Antibody Fv substitutions against a plant autophagy-related protein

The target is an autophagy-related protein of the ubiquitin-like ATG8 family, from a flowering plant (Pentapetalae).

Target sequence: MAKTSFKLQHPLERRQAEASRIREKYPDRIPVIVEKAERSDIPDIDKKKYLVPADLTVGQFVYVVRKRIKLSAEKAIFVFINNTLPPTAALMSAIYEENKDQDGFLYMTYSGENTFGSH

Starting antibody Fv: VH: QITLKESGPTLVKPTQTLTLTCTFSGFSLSTSFITGSWIRQPPGKALEWLASIFDEGMKSYNPSLKSRLTVTKDTSKNQVVLTMTNMDPVDTATYYCARQDKSHLDYWGQGTLVTVSS VL: DIQMTQSPSSLSTSVGDRVTITCRASQDWGAVSAWYQQKPGKAPKLLIYDDTKLQSGVASRFSGSGSGTDFTFTISSLQPEDVATYFCQQDDLLILTFGQGTKLEIK

Here is the predicted structure of the unmutated complex.
Amino acid sequence: MAKTSFKLQHPLERRQAEASRIREKYPDRIPVIVEKAERSDIPDIDKKKYLVPADLTVGQFVYVVRKRIKLSAEKAIFVFINNTLPPTAALMSAIYEENKDQDGFLYMTYSGENTFGSH
Amino acid sequence: QITLKESGPTLVKPTQTLTLTCTFSGFSLSTSFITGSWIRQPPGKALEWLASIFDEGMKSYNPSLKSRLTVTKDTSKNQVVLTMTNMDPVDTATYYCARQDKSHLDYWGQGTLVTVSS
Amino acid sequence: DIQMTQSPSSLSTSVGDRVTITCRASQDWGAVSAWYQQKPGKAPKLLIYDDTKLQSGVASRFSGSGSGTDFTFTISSLQPEDVATYFCQQDDLLILTFGQGTKLEIK
């Protein structure tokens, strides 16, 4: 099956309504969409939507992603928000407030490559 | 053959600290992505997860019991250790260790009944 | 906050019947389910993981599914040896939660 982005599969009004509803019901959690980078050969994740505690760090959430895809310990994973690597010590709540989409979700992309990162 | 065995006291007085050890056989705890977990079950009641210990020392605890729990791992002895402070009669339960693979518990010990009474 | 409810709490039915047990989460985000069988005096035994995957050595009459907030466990044709208590379990970002259990009996 071809991989498609969450935004392509769901109309904006539906995404906005869902993010608003979940933020009202769980104000101490943030709605995150996790997707694999199109060209990465790293394993797929089978669940895209995550309701993440506001006080979880980026590094802790990256560990959850590694566990979910059973990535080998020797393989690297890179997680991007708006094509930028966030600091691993940052709180997910801070990342959310700075980077949330207009629909109210935070979008994260994971890859096995630090594609075009420092060079 | 993978087996897990719980060991420790079967009788504890109120306020004392419980220490339980889980020894893994047929499998090494130094293997990546494998997690030791502790679960308890009061007689006739539901299972309750207590704690898990992961790679690189990452741990997770049941939020309602977090202040009373410590979990550690000794890969050289192939052991996971649970410490639970300030025991009370309501903590009487069978305590299980289990191997956690990703999100599920695929191998369980036989359990050890811990009774908390004067 | 995020909660799980397993139903029914007990069930009595006949050999050969289809059995369905449900675990309902208060939200459907990122959760994966597992199902365990426990016979009296024994440790739980994993039957189903990752919602639908059958553990090695487990009979094919056992199955699992998930849709939205509902996670369902099914025995297609109840056998006498299936008398046990069944627990669902969810992984919520490194926090594990068990359902209250369903005691299954044969009438």

The site centres on a strand running from K49 to P53. On one side lie I22, Y26, P31 and F105, and on the other a helix carrying Q60, Y63 and V64. Basic residues line the rim, including R29, K47, R66, K67, R68 and K70.

Target residues have no prefix, while H: and L: mark the binder's heavy and light chains, numbered sequentially rather than by an antibody scheme. All structures and effects on binding are computed, and none has been tested by experiment. Each candidate is built on and compared with the baseline, the best design so far.

Candidate 1. L:D91→Q, in CDR-L3, ranks about level with the starting design. The aspartate only grazes R68, and the neutral glutamine finds no steady partner. Small additions elsewhere, including a hydrogen bond from H:D55 to Y63, bring no net benefit. The charge seems to contribute little in this pose, and the baseline stays.

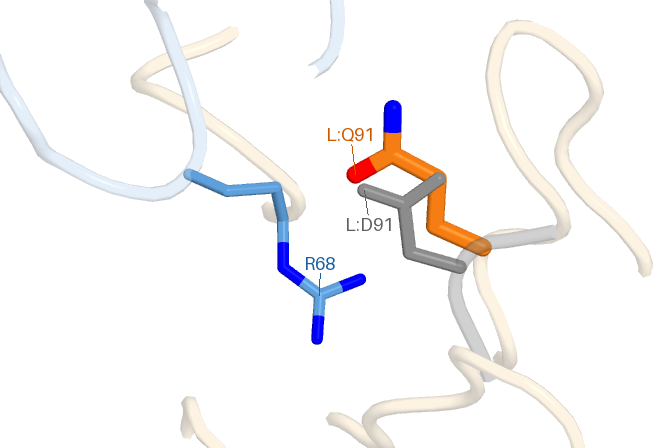
L:D91→Q near R68, with the old side chain gray, the new one orange and target residues blue, as in every close-up. Only one of the repeated predictions is pictured each time, with dashes for its possible hydrogen bonds; some don't hold up in repeat predictions, and the text doesn't count them.

Candidate 2. H:F33→T, in CDR-H1, is predicted to destabilize the complex. The phenylalanine lies against K70, L71 and S72 and makes a backbone hydrogen bond to K67, and threonine keeps none of this. The salt bridges from H:D101 to K70 and from L:D1 to R29 also disappear. A short, branched side chain probably cannot reach far enough to support this edge of the interface. Phenylalanine is retained.

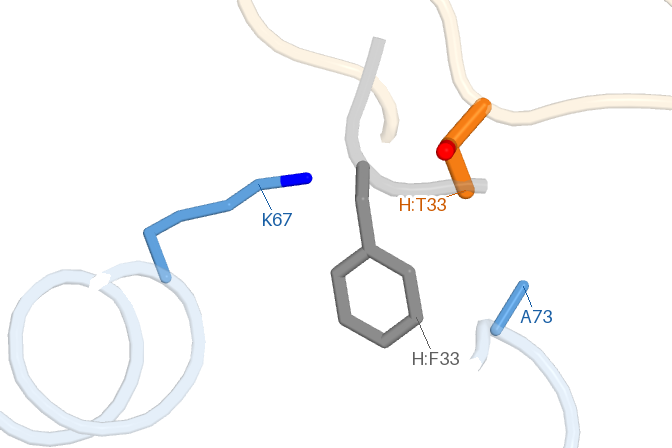
H:F33→T with K67 and A73, the old binder superposed on the new pose.

Candidate 3. With L:L94→Y, in CDR-L3, the modelled interface deteriorates sharply. Leucine makes a hydrophobic contact with V64 on the helix. The tyrosine variant cannot be placed reliably, so its contacts are unknown, but a longer, rigid ring with a polar tip may not fit where leucine does. The substitution is dropped.

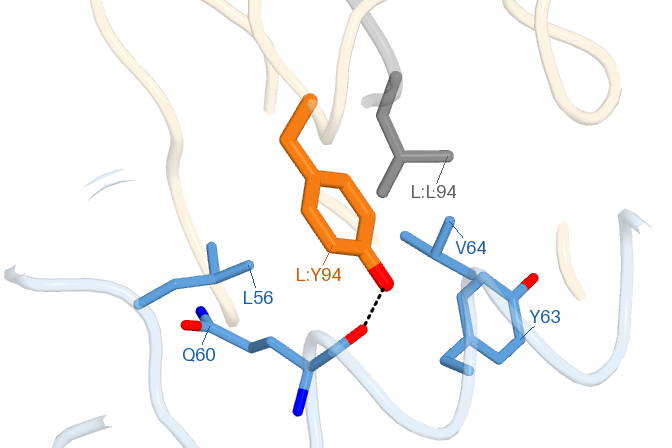
L:L94→Y among L56, Q60, Y63 and V64.

Candidate 4. L:L93→Y, in CDR-L3, leaves predicted affinity essentially unchanged. Leucine touches Y50 and V52. Tyrosine extends that packing to L51, P53, L56, F61 and V64 and hydrogen bonds to the L51 backbone. Meanwhile the main-chain hydrogen bond between L:G30 and K49 is lost, along with the salt bridges of H:D101 and L:D1. The local gains may be paid for elsewhere, and the tyrosine is not kept.

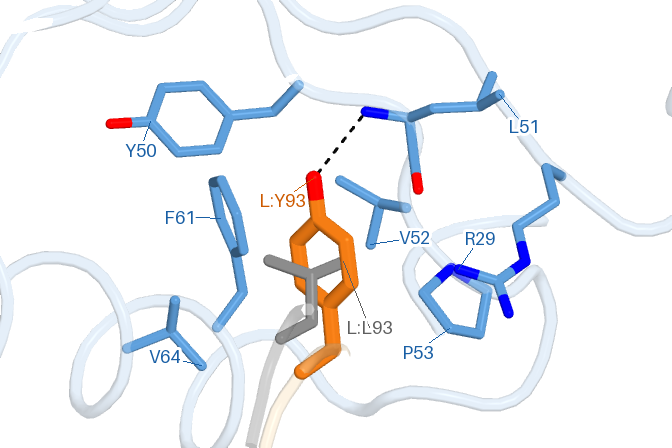
L:L93→Y with R29, the Y50 to P53 stretch, F61 and V64.

Candidate 5. L:G30→K, in CDR-L1, is computed to be unfavorable. Glycine pairs its backbone with that of K49 and also makes a backbone hydrogen bond to R68. No dependable pose emerges for the variant. Lysine plausibly crowds this close approach and brings positive charge to an already basic patch, so glycine stays.

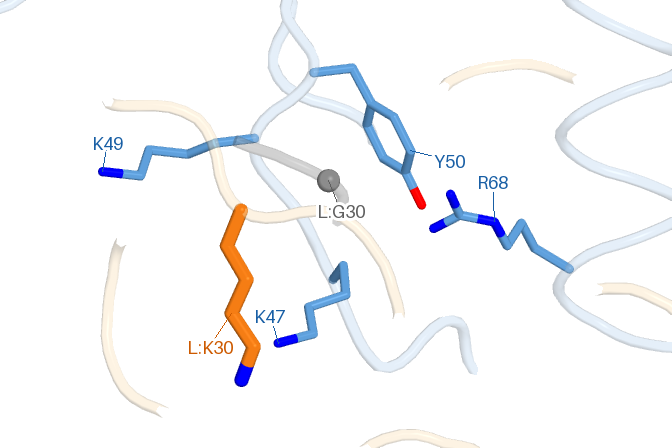
L:G30→K beside K47, K49, Y50 and R68, the variant superposed on the earlier design's pose.

Candidate 6. H:S103→W, in CDR-H3, is computed to be roughly neutral. Serine hardly reaches R68, whereas tryptophan rests against V64 and K67. However, H:D101 and H:K102 both let go of K70, and H:F33 leaves L71. The large ring appears to trade one set of contacts for another, and the baseline is unchanged.

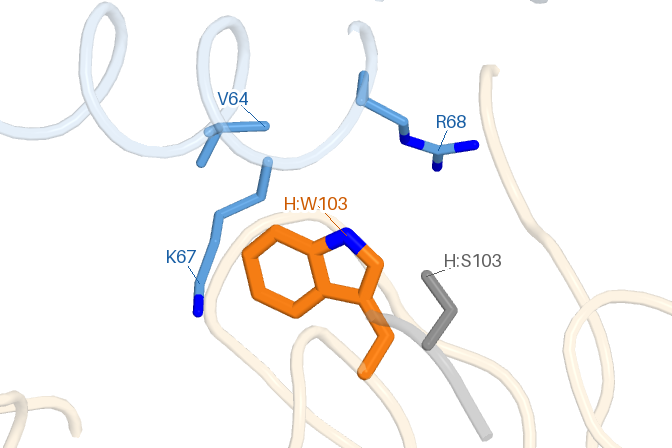
H:S103→W with V64, K67 and R68.

Candidate 7. H:D101→Q, also in CDR-H3, is expected to reduce affinity. The aspartate forms a salt bridge with K70 that a neutral amide cannot reproduce, and the variant's placement is uncertain. That bridge also vanishes in candidates 4 and 6 at no net cost, so its loss may not be the whole explanation. Aspartate is retained.

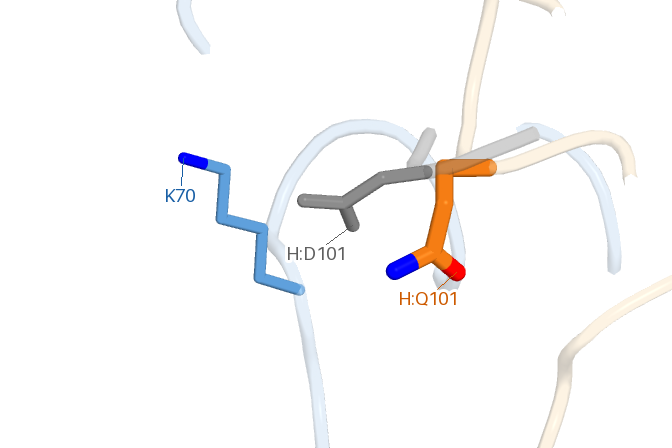
H:D101→Q and the target's K70.

Candidate 8. After H:M58→S, in CDR-H2, the ranking hardly moves. Methionine lies across Q60 and Y63, while serine makes no lasting contact. H:D55 and H:E56 pick up Y63, and H:F33 reaches R66, which may compensate. Methionine looks replaceable, but it remains in the baseline.

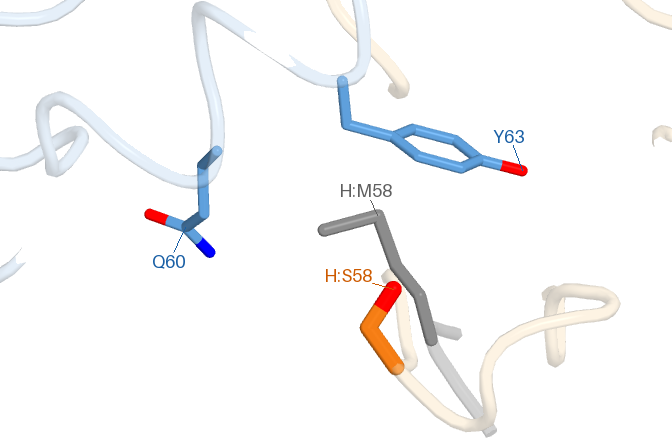
H:M58→S next to Q60 and Y63.

Candidate 9. Together, H:F33→T in CDR-H1 and L:W29→L in CDR-L1 rank worse. In the baseline, the phenylalanine covers K70 to S72, and the tryptophan fills a pocket formed by E18, I22, P31, K49, Y50, L51 and F105. The double variant has no trustworthy pose. Leucine would probably underfill that pocket, but the threonine is already unfavorable alone, so leucine's share cannot be separated. Neither is kept.

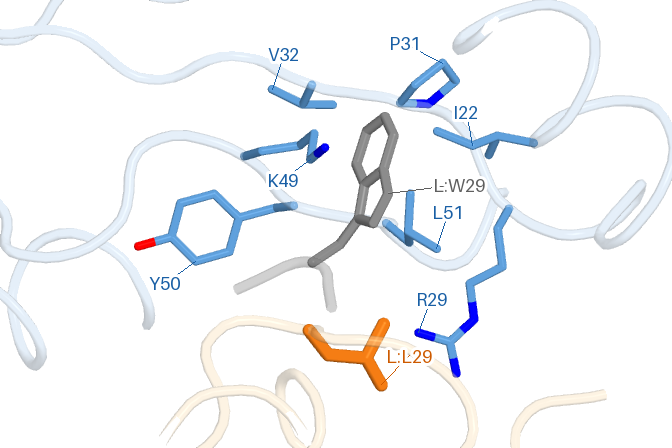
L:W29→L amid I22, R29, P31, V32, K49, Y50 and L51 of the target.

Candidate 10. L:D51→R, in CDR-L2, is predicted to destabilize the complex severely. The aspartate forms a salt bridge with K47, and the arginine variant cannot be positioned with confidence. The likeliest reading is that reversing the charge turns attraction into repulsion, with extra bulk to accommodate as well. The baseline stands.

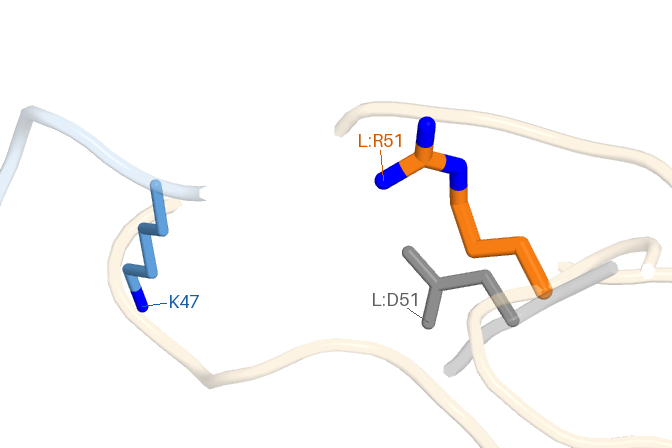
L:D51→R and the target's K47.

Candidate 11. With L:L93→N, in CDR-L3, the modelled interface improves. Leucine's packing against Y50 and V52 gives way to a hydrogen bond to the L51 backbone and contact with P53. L:A31 gains a backbone hydrogen bond to K47, although some contacts lapse, including the H:D101 bridge, and L:K53 comes near the like charge of K70. Tyrosine also reaches the L51 backbone in candidate 4, so that bond alone is not enough. The compact amide may benefit from making it while L:G30 stays paired with K49. This becomes the baseline.

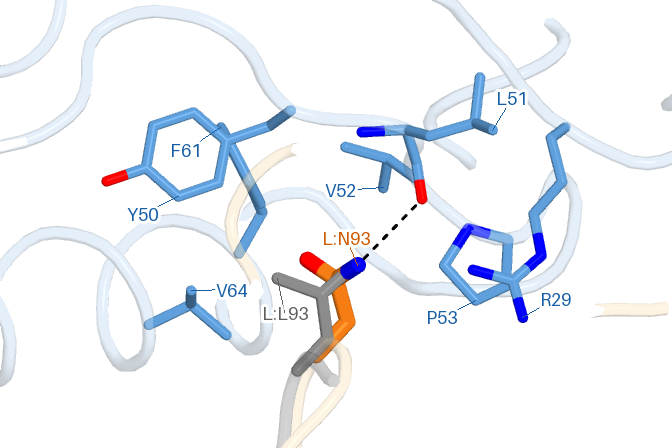
L:L93→N with R29, the Y50 to P53 stretch, F61 and V64.

Candidate 12. H:S103→A, in CDR-H3, ranks worse than the new baseline. Serine now just brushes K67, and alanine has no persistent target contact. The contacts do not explain the result, though the hydroxyl might help shape or solvate the loop. Serine stays.

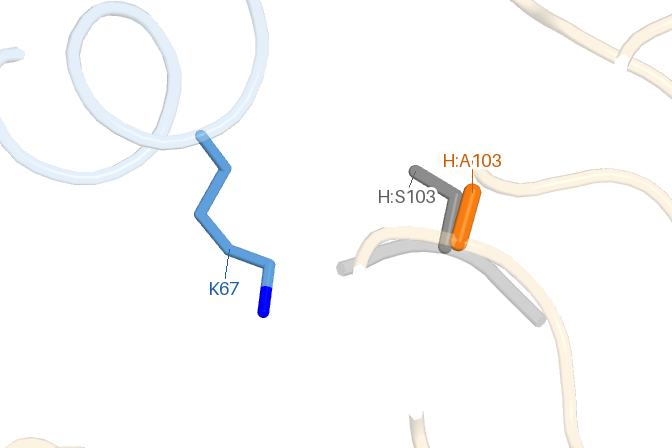
H:S103→A near K67.

Candidate 13. Combining L:Q27→F in CDR-L1 with L:D92→E in CDR-L3 is expected to reduce affinity greatly. Phenylalanine keeps the glutamine's contact with Y26 and adds L51, and glutamate preserves the salt bridge to R29. Nearby, however, L:D1 loses its bridge to R29 and L:S26 its backbone hydrogen bond to Y26. The larger side chains may disturb this polar network, but neither can be blamed individually, and both are dropped.

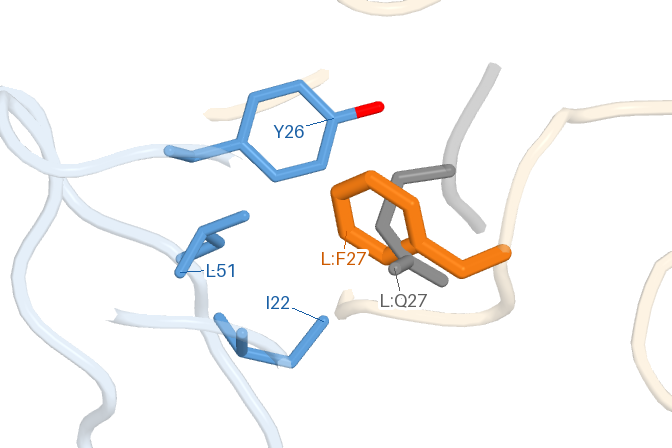
L:Q27→F with I22, Y26 and L51.

Candidate 14. H:F54→N, in CDR-H2, is predicted to stabilize the complex. Both side chains sit against Y63, so the visible change is in the neighbours. H:D55 now hydrogen bonds to Y63, while H:E56 leans on that ring and forms a salt bridge with R66. The smaller, polar residue may let the loop settle against the helix without giving up its own contact. It is carried forward.

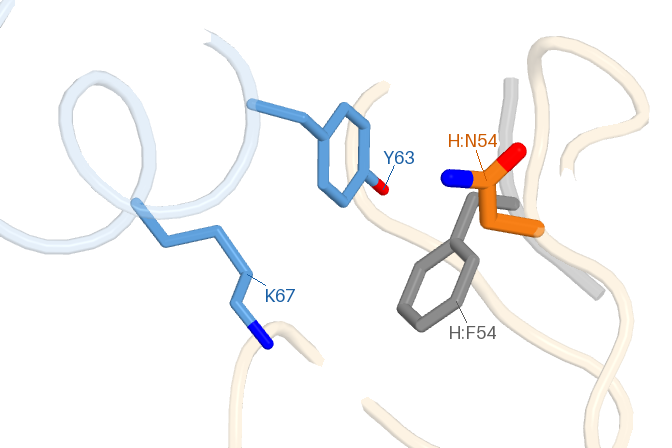
H:F54→N beside Y63 and K67.

Candidate 15. The pair H:F33→M in CDR-H1 and L:A31→I in CDR-L1 is computed to be favorable. In this baseline the phenylalanine lies against Y63, R66 and K67, and methionine keeps those partners. Isoleucine likewise preserves alanine's backbone hydrogen bond to K47. Around them, H:S32 meets A73, and H:K102 exchanges its backbone hydrogen bond to K67 for packing there and a hydrogen bond to the I69 backbone. The H:E56 bridge to R66 and the L:G30 bond to R68 are lost. Flexible methionine may offer the reach that threonine lacks while letting neighbours adjust, but the credit cannot be divided. Both substitutions are kept.

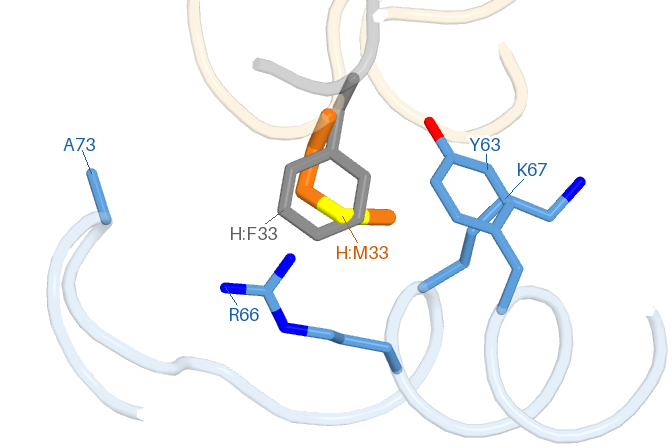
H:F33→M with Y63, R66, K67 and A73.

Candidate 15 is the best design overall, carrying L:L93→N, H:F54→N, H:F33→M and L:A31→I. It ranks far better than the start, and its interface is predicted with confidence.

Final Fv: VH: QITLKESGPTLVKPTQTLTLTCTFSGFSLSTSMITGSWIRQPPGKALEWLASINDEGMKSYNPSLKSRLTVTKDTSKNQVVLTMTNMDPVDTATYYCARQDKSHLDYWGQGTLVTVSS VL: DIQMTQSPSSLSTSVGDRVTITCRASQDWGIVSAWYQQKPGKAPKLLIYDDTKLQSGVASRFSGSGSGTDFTFTISSLQPEDVATYFCQQDDNLILTFGQGTKLEIK

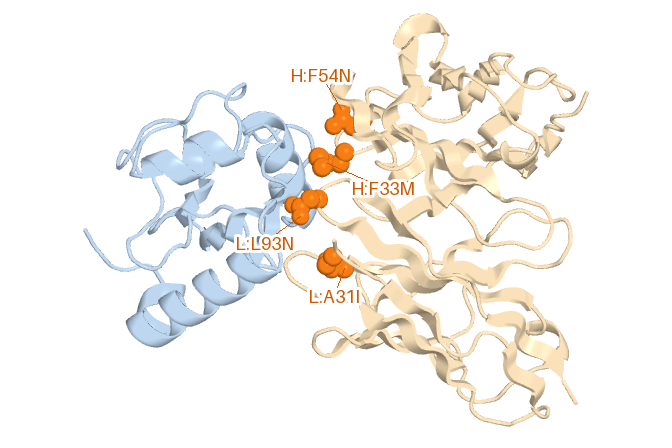
The whole final complex, with the target pale blue, the binder pale orange and side chains that differ from the start as orange spheres.

Against this target, the predictions favor a binder that joins hydrophobic packing to hydrogen bonds along the central strand. The large aromatic L:W29 occupies the pocket by I22 and F105, and the aliphatic L:L94 rests on Q60 and V64. Between them, L:G30 pairs with the K49 backbone and the small amide of L:N93 bonds to that of L51.

At the basic rim, the models favor acidic partners, most clearly L:D51 opposite K47. In the final model, L:D1 and L:D92 also meet R29, L:D50 meets R68 and L:D91 meets K67. Along the helix, the preference is for a long nonpolar side chain such as H:M33, accompanied here by L:I31, and a compact polar one such as H:N54 beside Y63.

The predictions argue against positive charge in place of L:G30 or L:D51, tyrosine in place of L:L94, and enlarging L:Q27 and L:D92 together. They also disfavor threonine at heavy position 33, glutamine for H:D101 and alanine for H:S103. Added aromatic bulk brings no computed gain in these candidates, so a new contact is best judged alongside what its neighbours lose.